# A minibinder against sarcosine oxidase subunit gamma

The surface under this binder was a patch of strands and loops, mixing hydrophobic side chains, exposed backbone and a cluster of charges. It belonged to sarcosine oxidase subunit gamma from Sphingosinicellaceae. Nothing here was measured: every structure and every effect on binding was computed.

The target, possibly a single domain of the protein: MIDAALSAITGQTLFRLALWNDAGRARIGDGLGAALPGPCRSIMAGTERLLWLEDRHWLVACANADAAAVLNRVQGLVGDDGTVTEVGAALVGRCITGTGWRELLMIGGVFDAENPGFGPGSVARTIMHHSPLLIDVVAETRVHAYVPASYAGEFFAFWDAELARAHG

The starting binder, 67 residues long: SRMREKLIALPELFKDHPDLAEYAKFLLSTSNPSSDESASDNLEALYYNISSDNDKYKEIVKDIMND

This is the structural model for those sequences.
């Protein structure tokens, strides 16, 4: 029995923030209301969530209702120092809830979700089941998982089947 | 050679880029130490996720994977 469930992430818009260099990083963080997170970290900045993707790249998640305002503000903060691009069509997200979310991530034996350093505010960009996987631990029992759109049907069907097997 | 020894070596090979070194350490800390597949997947994840802006480090990963 894996006490976890998958559900859609609804009402969310995703932007990719990319900077050409470190100039302006502190100004952008100040404008967003939180420092841009370091490696393998995510944080809330007001009602937006910031996820580290790689050096000088972040994902910005916000509510659909806020998307136009967030884009305008982030573009203004970035200026000529980088780019802001909507990327929601390229990624498919699911929410994992329940106390068994670490067990779900450990199916297949490649990811050690029991590591003590892996918890709320962790971002893991890994490969699982032959798919790129972005894991964002939002809260103690809420995890967001993102998979590139071309892999998502097969990947989430794999998790659905494993959860069904664990209940059967 | 075993893939886990390659993954263990990357943080030191990346020492002059602290953010990438920390990412390599994080993937090592969340890999299954009993699985070469886990180490191989994490090396591939580093290669996939390091942008072309950091081509020096992307090539280090590629070279160590093929060694």
């Amino acid at each position: 029995m894996i006490d976890a469930a998958l559900s859609a992430i609804t009402g969310q818009t995703l932007f990719r923030l990319a900077l050409w260099n470190d100039a302006g990083r502190a100004r952008i963080g100040d404008g967003l209301g939180a420092a841009l997170p370091g490696p393998c970290r995510s944080i809330m900045a007001g009602t937006e969530r910031l996820l580290w993707l790689e050096d000088r790249h972040w994902l910005v998640a916000c509510a659909n209702a806020d998307a136009a305002a967030v884009l305008n503000r982030v573009q203004g903060l970035v200026g000529d120092d980088g780019t802001v691009t909507e990327v929601g069509a390229a990624l498919v997200g699911r929410c994992i809830t329940g106390t068994g979310w670490r067990e779900l991530l450990m199916i297949g034996g490649v990811f050690d979700a029991e590591n003590p350093g892996f918890g709320p505010g962790s971002v893991a960009r890994t490969i699982m089941h032959h798919s790129p996987l972005l894991i964002d631990v939002v809260a103690e029992t809420r995890v967001h998982a993102y998979v590139p759109a071309s892999y998502a049907g097969e990947f989430f069907a794999f998790w659905d089947a494993e959860l069904a097997r664990a209940h059967g | 050679s075993r893939m886990r020894e390659k993954l263990i070596a990357l943080p030191e090979l990346f020492k002059d880029h602290p953010d990438l070194a920390e990412y390599a350490k994080f993937l090592l800390s969340t890999s299954n130490p009993s699985s070469d597949e886990s180490a191989s997947d994490n090396l591939e994840a580093l290669y996939y996720n390091i942008s072309s802006d950091n081509d020096k480090y992307k090539e280090i990963v590629k070279d160590i994977m093929n060694d």

The binder's second helix lay across target Pro39, Cys40, Trp52 and Phe118. The following loop met target Gly109 and Val110, the third helix ran along target Arg125 to Ile127, and the next loop reached target Glu54 to Arg56. Each trial made substitutions in the best binder so far, called the parent.

## Trial 1: p.Glu22Trp and p.Tyr48Trp

With p.Glu22Trp and p.Tyr48Trp, predicted engagement with the target faded sharply. Binder Glu22 and Tyr48, on separate helices, had rested against target Pro39 and Pro132, respectively. The variant could not be placed reliably; perhaps one or both tryptophans were too bulky.

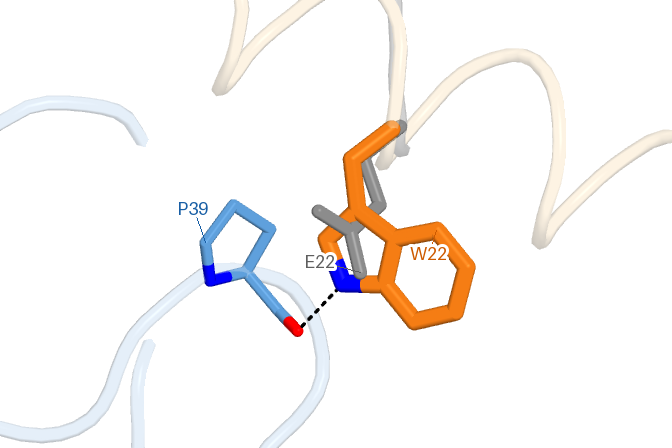
Binder p.Glu22Trp beside target Pro39, with the old side chain gray, the new one orange and target residues blue. Each close-up shows one of several predicted models, with close polar atoms joined by dashes; the text goes by what most predictions agree on, which may be fewer bonds.

## Trial 2: p.Ser31Arg and p.Asp41Glu

Placed in the parent, p.Ser31Arg and p.Asp41Glu shifted modelled binding far downward. Binder Ser31, in a loop, had grazed target Val110 and Asp112, while helical Asp41 lay against target Ile127. Both side chains grew, but no dependable complex emerged to show whether crowding was responsible.

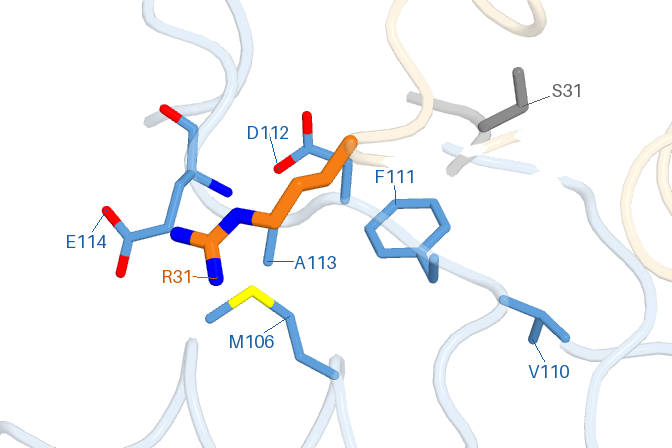
Binder p.Ser31Arg, overlaid on the parent's pose, near target Val110, Phe111 and Asp112.

## Trial 3: p.Phe26Gln and p.Ser38Ala

In this binder, p.Phe26Gln with p.Ser38Ala boosted predicted binding, and the variant became the parent. Binder Gln26 kept target Cys40 and Ala124, gave up Phe118 and hydrogen-bonded to the Val123 backbone, something phenylalanine's ring could not do. Binder Ala38 still touched target Val110, without serine's hydrogen bond, and binder Leu27 gained target Thr126. This trial alone could not divide the credit.

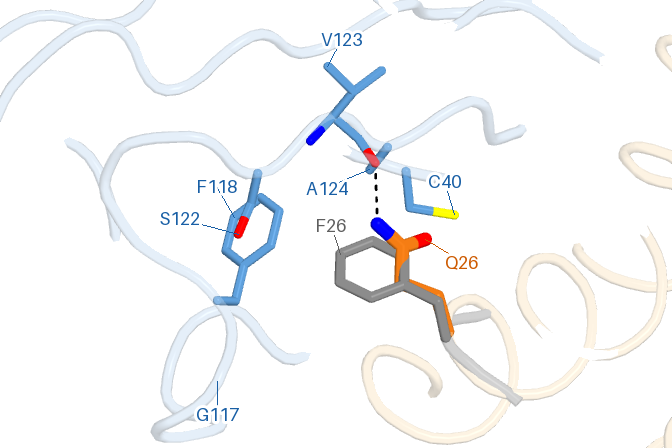
Binder p.Phe26Gln among target Cys40, Phe118, Val123 and Ala124.

## Trial 4: p.His17Arg and p.Leu27Asp

Benchmarked against the parent, p.His17Arg with p.Leu27Asp ranked far lower for predicted binding. The binder's loop residue His17 had hydrogen-bonded to target Asp55, and helical Leu27 had leaned on target Thr126. The new arrangement was uncertain, although burying a charge in leucine's place could have been costly.

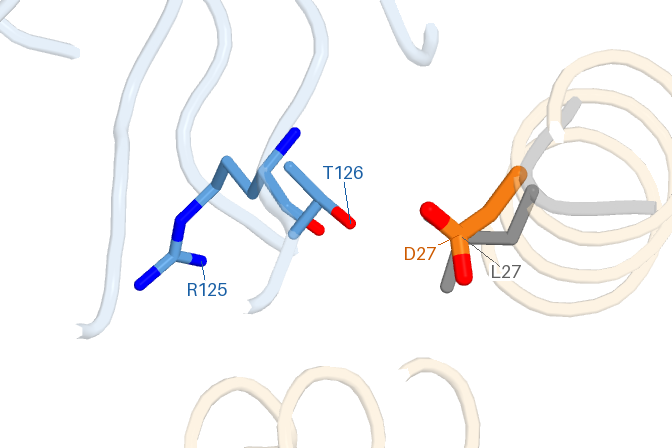
Binder p.Leu27Asp, superimposed on the parent's pose, near target Arg125 and Thr126.

## Trial 5: p.Gln26Ile

Under p.Gln26Ile, the modelled interaction was disfavoured. Isoleucine retained target Cys40 but lost Ala124 and the hydrogen bond to the Val123 backbone. A new salt bridge from binder Asp19 to target Arg25 did not compensate. This lone substitution suggested that glutamine's reach and polar tip both suited the site.

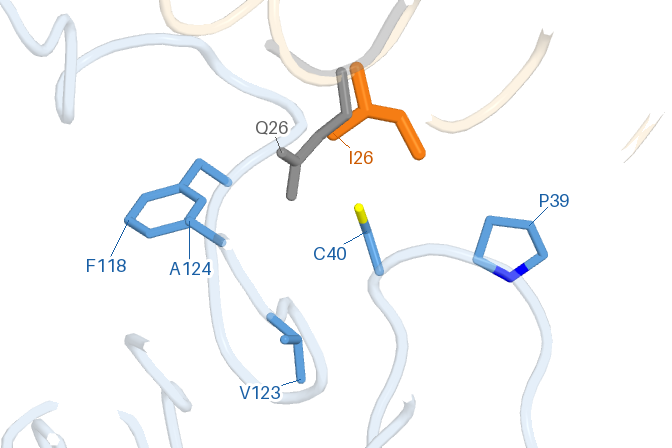
Binder p.Gln26Ile facing target Cys40, Val123 and Ala124.

## Trial 6: p.Asn42Leu

The p.Asn42Leu variant's predicted engagement fell steeply. On the third helix, asparagine had hydrogen-bonded to target Thr126; leucine, similar in size but nonpolar, settled against target Val110 instead. Binder Asn32 also lost contacts with target Gly109 and Val110, so the damage apparently spread to the neighbouring loop.

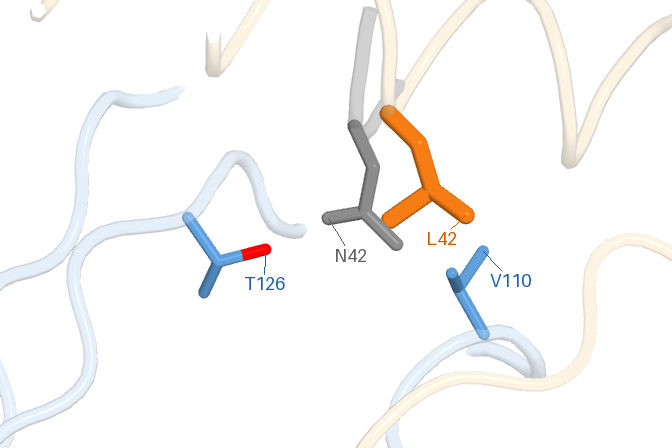
Binder p.Asn42Leu with target Val110 and Thr126.

## Trial 7: p.Ile50Val and p.Asn54Asp

Introduced into the parent, p.Ile50Val and p.Asn54Asp shifted computed binding unfavourably. Binder loop position 50 skimmed target Glu54 either way. Binder Asp54 lost asparagine's faint contact with target Glu54 and Asp55, plausibly through repulsion between acids, and binder Leu27 left target Thr126.

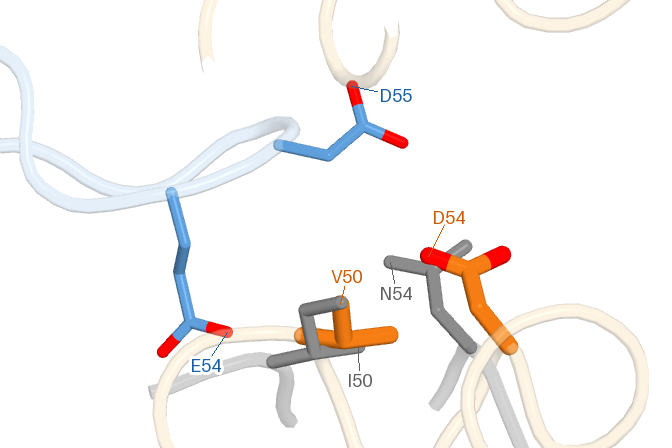
Binder p.Asn54Asp and p.Ile50Val near target Glu54 and Asp55.

## Trial 8: p.Ala21Gln and p.Glu22Ala

Here, p.Ala21Gln with p.Glu22Ala hardly altered predicted binding, so the parent stayed. Binder position 21 made no lasting contact in either form. Binder Ala22 still met target Pro39, suggesting that this contact did not need glutamate's charge.

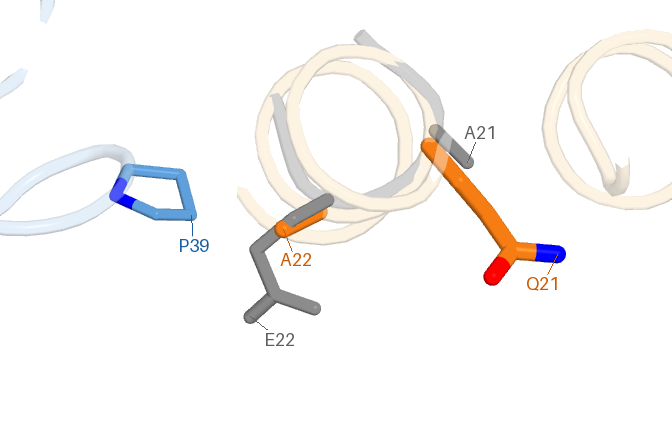
Binder p.Glu22Ala and p.Ala21Gln with target Pro39.

## Trial 9: p.Thr30Leu

Compared with the parent, p.Thr30Leu ranked higher for predicted binding and was carried forward. This second-helix position kept its contacts with target Phe111 and Phe118 and its backbone hydrogen bond with target Asp112. The larger, wholly nonpolar side chain probably fitted the aromatic rings better, even though binder Leu27 lost target Thr126.

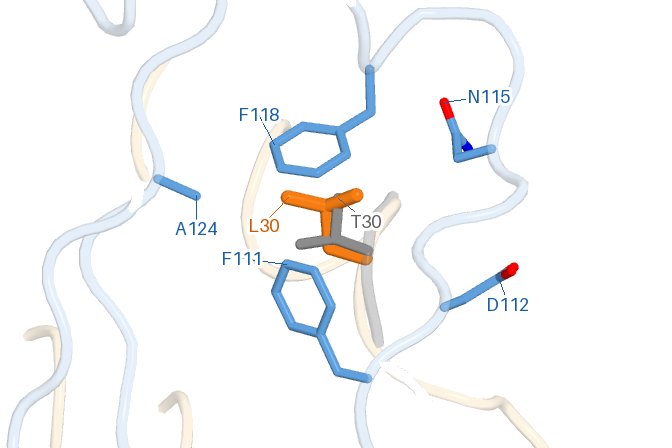
Binder p.Thr30Leu beside target Phe111, Asp112 and Phe118.

## Trial 10: p.Asn49His and p.Ile50Thr

With p.Asn49His and p.Ile50Thr, the computed interaction was less favoured. At the third helix's end, binder His49 replaced asparagine's side-chain hydrogen bond to target Arg125 with one from its backbone, and also bonded to the target's Thr126 backbone. Binder Thr50 still only brushed target Glu54. These contacts did not clearly explain the decline.

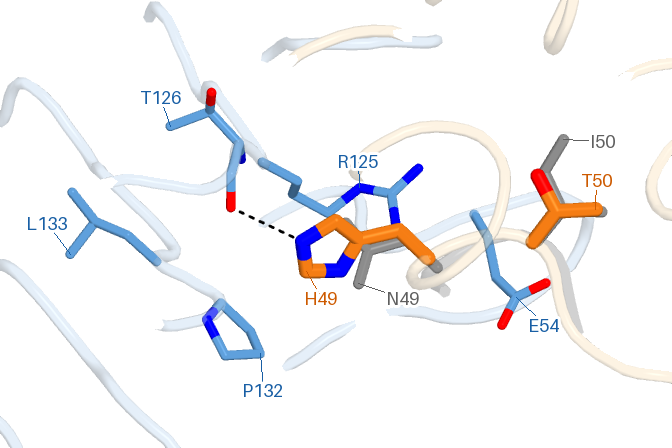
Binder p.Asn49His and p.Ile50Thr near target Glu54, Arg125 and Thr126.

## Trial 11: p.Tyr23Asn and p.Tyr57Gln

With p.Tyr23Asn and p.Tyr57Gln, predicted engagement intensified, and both joined the parent. Binder Asn23 kept target Cys40 and Trp52 but no longer reached Arg125; binder Gln57, on the fourth helix, now grazed target Asp55.

Nearby, binder Asp19, Leu20 and Asp53 gained target Trp52, Asp55 and His57, respectively, while binder His17 released target Asp55. Removing one or both rings may have let the binder settle differently.

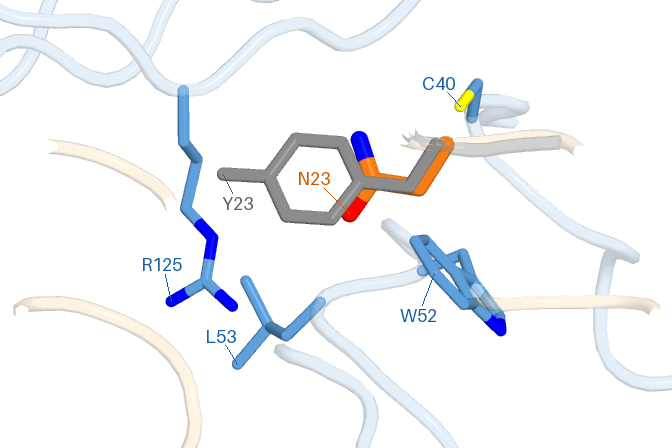
Binder p.Tyr23Asn among target Cys40, Trp52 and Arg125.

## Trial 12: p.Asp41Met and p.Asp53Asn

Added to the parent, p.Asp41Met and p.Asp53Asn moved modelled binding downward. Binder Met41 reached target Val110 as well as Ile127. However, binder Asn53 lost aspartate's hydrogen bond to target His57, and binder Asn54 lost its bond to the target's Asp55 backbone. Those loop losses may have outweighed the extra hydrophobic contact.

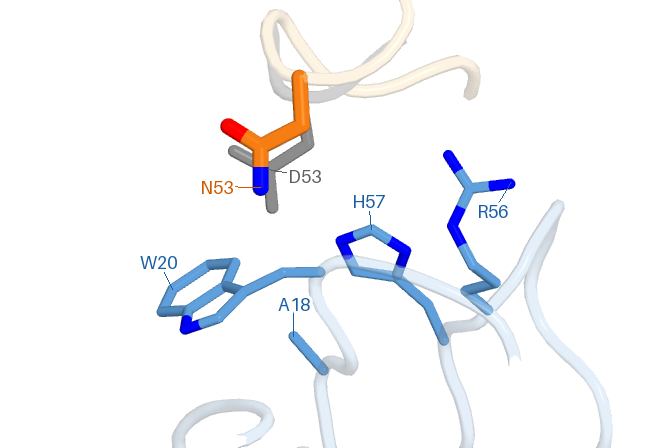
Binder p.Asp53Asn near target Trp20, Arg56 and His57.

## Trial 13: p.Ser35Tyr and p.Ala38Phe

In this binder, p.Ser35Tyr with p.Ala38Phe reduced predicted binding. The binder's loop residue Tyr35 merely skimmed target Gly109, and its Phe38 stayed on target Val110. Binder Asn32 lost both its packing and its backbone hydrogen bond with that valine, as though added bulk had pushed the loops apart.

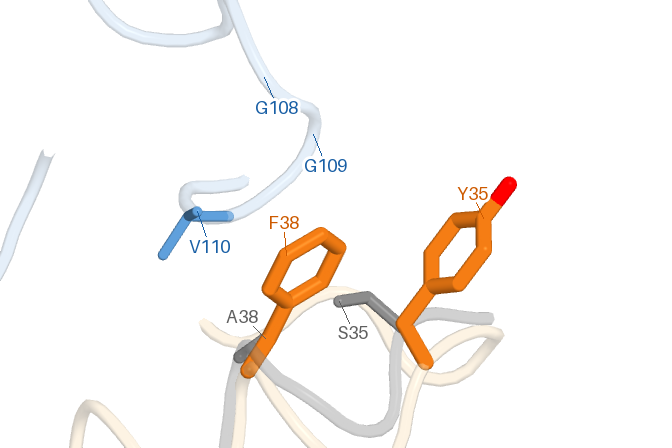
Binder p.Ala38Phe and p.Ser35Tyr beside target Gly108, Gly109 and Val110.

## Trial 14: p.Leu20Phe and p.Glu44Asp

Set against the parent, p.Leu20Phe with p.Glu44Asp ranked about equally for computed binding and was not kept. Binder Phe20 touched target Glu54 as well as Asp55, but the shorter binder Asp44 scarcely reached target Ile127, and binder Asp19 lost target Trp52. Gains and losses may have cancelled.

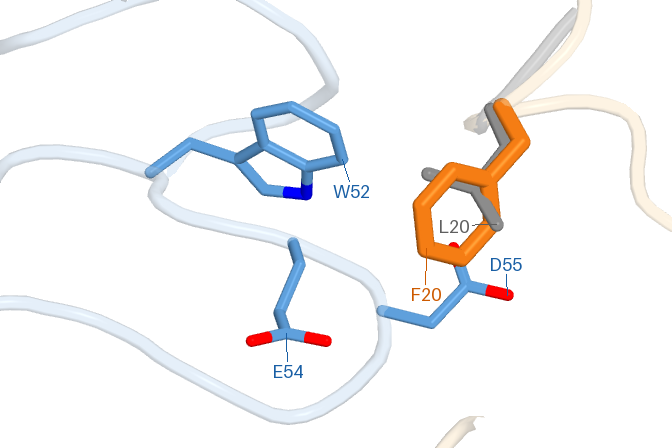
Binder p.Leu20Phe near target Trp52, Glu54 and Asp55.

## Trial 15: p.Leu30Phe and p.Asn42Gln

Under p.Leu30Phe and p.Asn42Gln, the predicted interaction was strongly disfavoured. Binder Phe30 added target Asn115 and Gly117, and binder Gln42 still hydrogen-bonded to target Thr126. Yet binder Asn32 lost contacts with target Gly109 and Val110, as it had with p.Asn42Leu. Either enlarged side chain could have displaced that loop.

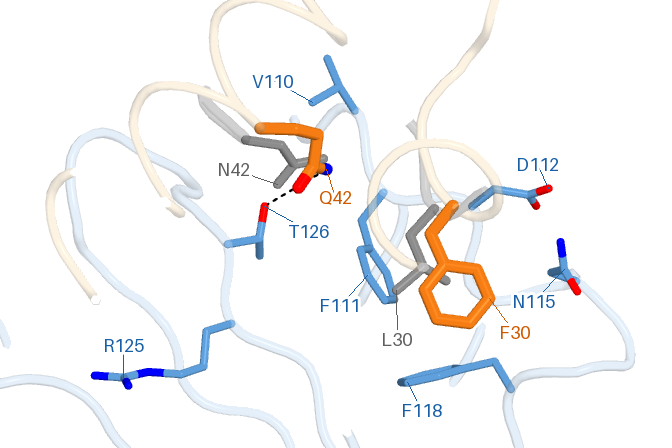
Binder p.Leu30Phe and p.Asn42Gln with target Val110, Phe111, Phe118 and Thr126.

## Trial 16: p.Glu22Lys and p.Ser29Val

With p.Glu22Lys and p.Ser29Val, modelled engagement weakened greatly. On the binder's second helix, Lys22 left target Pro39, and Val29 lost both the side-chain and backbone hydrogen bonds that serine had made to target Asn115. The missing hydroxyl, the reversed charge or both could have been responsible.

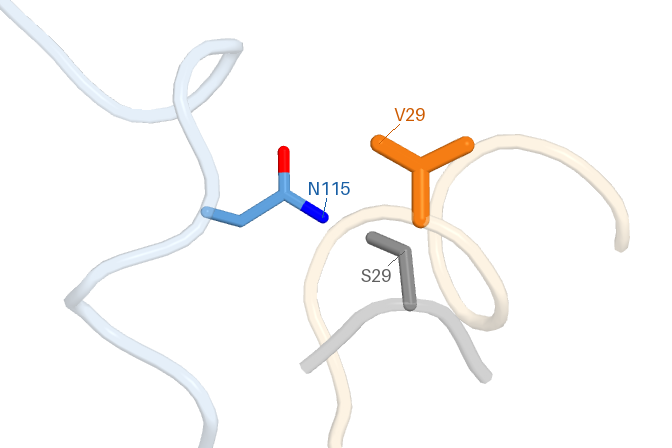
Binder p.Ser29Val beside target Asn115.

## Trial 17: p.Glu22Val and p.Glu44Ile

Placed in the parent, p.Glu22Val and p.Glu44Ile left predicted binding roughly where it was, and neither was retained. Binder Val22 maintained contact with target Pro39, whereas binder Ile44 had only a glancing contact with target Ile127. Neither glutamate's charge seemed essential.

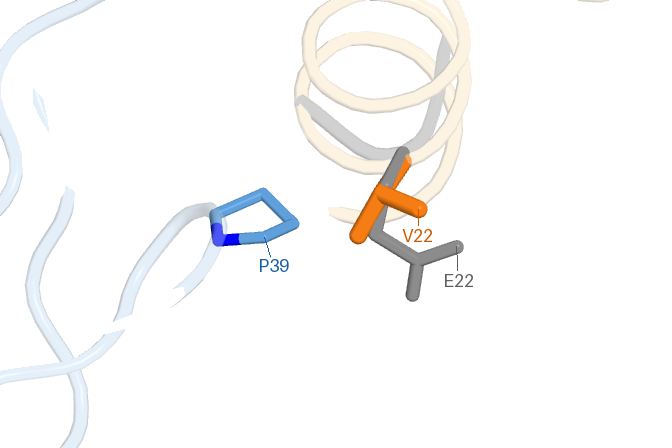
Binder p.Glu22Val next to target Pro39.

## Trial 18: p.Ala38Ser and p.Asn54Ser

Together, p.Ala38Ser and p.Asn54Ser lowered predicted binding. Binder Ser38 regained its hydrogen bond to the target's Val110 backbone, but binder Asn32 lost its own, possibly through competition. The shorter binder Ser54 gave up hydrogen bonds to target Glu54, Asp55 and Arg56, while binder Ser51 and Asp53 lost side-chain bonds to target Glu54 and His57.

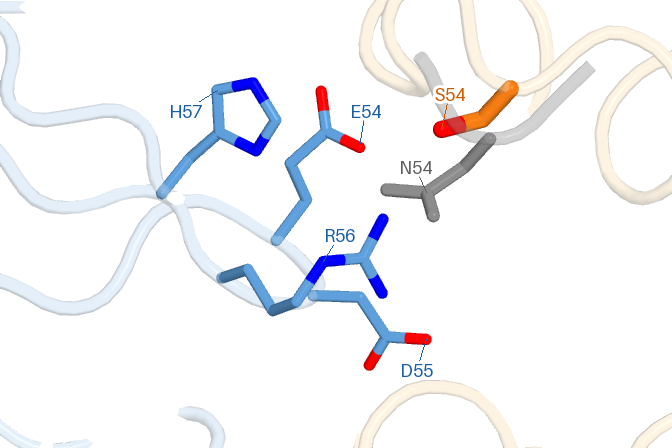
Binder p.Asn54Ser near target Glu54, Asp55, Arg56 and His57.

## The final design: p.Tyr23Asn, p.Phe26Gln, p.Thr30Leu, p.Ser38Ala and p.Tyr57Gln

The best design overall came from trial 11. Its predicted binding was far better than the starting binder's, and its interface was modelled with confidence.

Its sequence: SRMREKLIALPELFKDHPDLAENAKQLLSLSNPSSDEAASDNLEALYYNISSDNDKQKEIVKDIMND

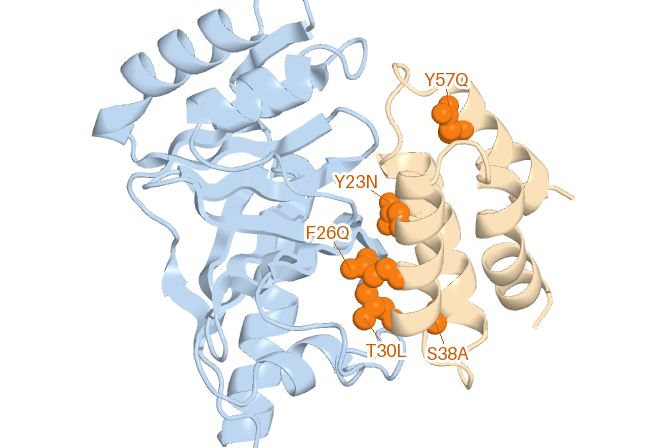
The final complex, with the target pale blue, the binder pale orange and side chains that differ from the start as orange spheres.

## What this target wanted from a binder

Along the binder's second helix, the predictions favoured leucine at 30 against target Phe111 and Phe118, and glutamine at 26 reaching the target's Val123 backbone. On the third helix, they favoured asparagine at 42, bonded to target Thr126. Single substitutions supported all three choices.

Paired substitutions gave less direct support for binder Asn23 beside target Trp52, binder Ser29 at target Asn115, and a small alanine at binder position 38. They also favoured binder Asp53 and Asn54 as hydrogen-bonding partners for target Glu54 to His57. Binder positions 22 and 44 were more tolerant, although variants carrying tryptophan or lysine at 22 fared badly.

The predictions argued against an acid at binder position 54, and against disturbing binder Asn32: every variant that loosened its hold on target Gly109 or Val110 ranked lower. They favoured modestly sized side chains around that loop, with hydrophobic packing at the target's paired phenylalanines and polar partners along its exposed backbone.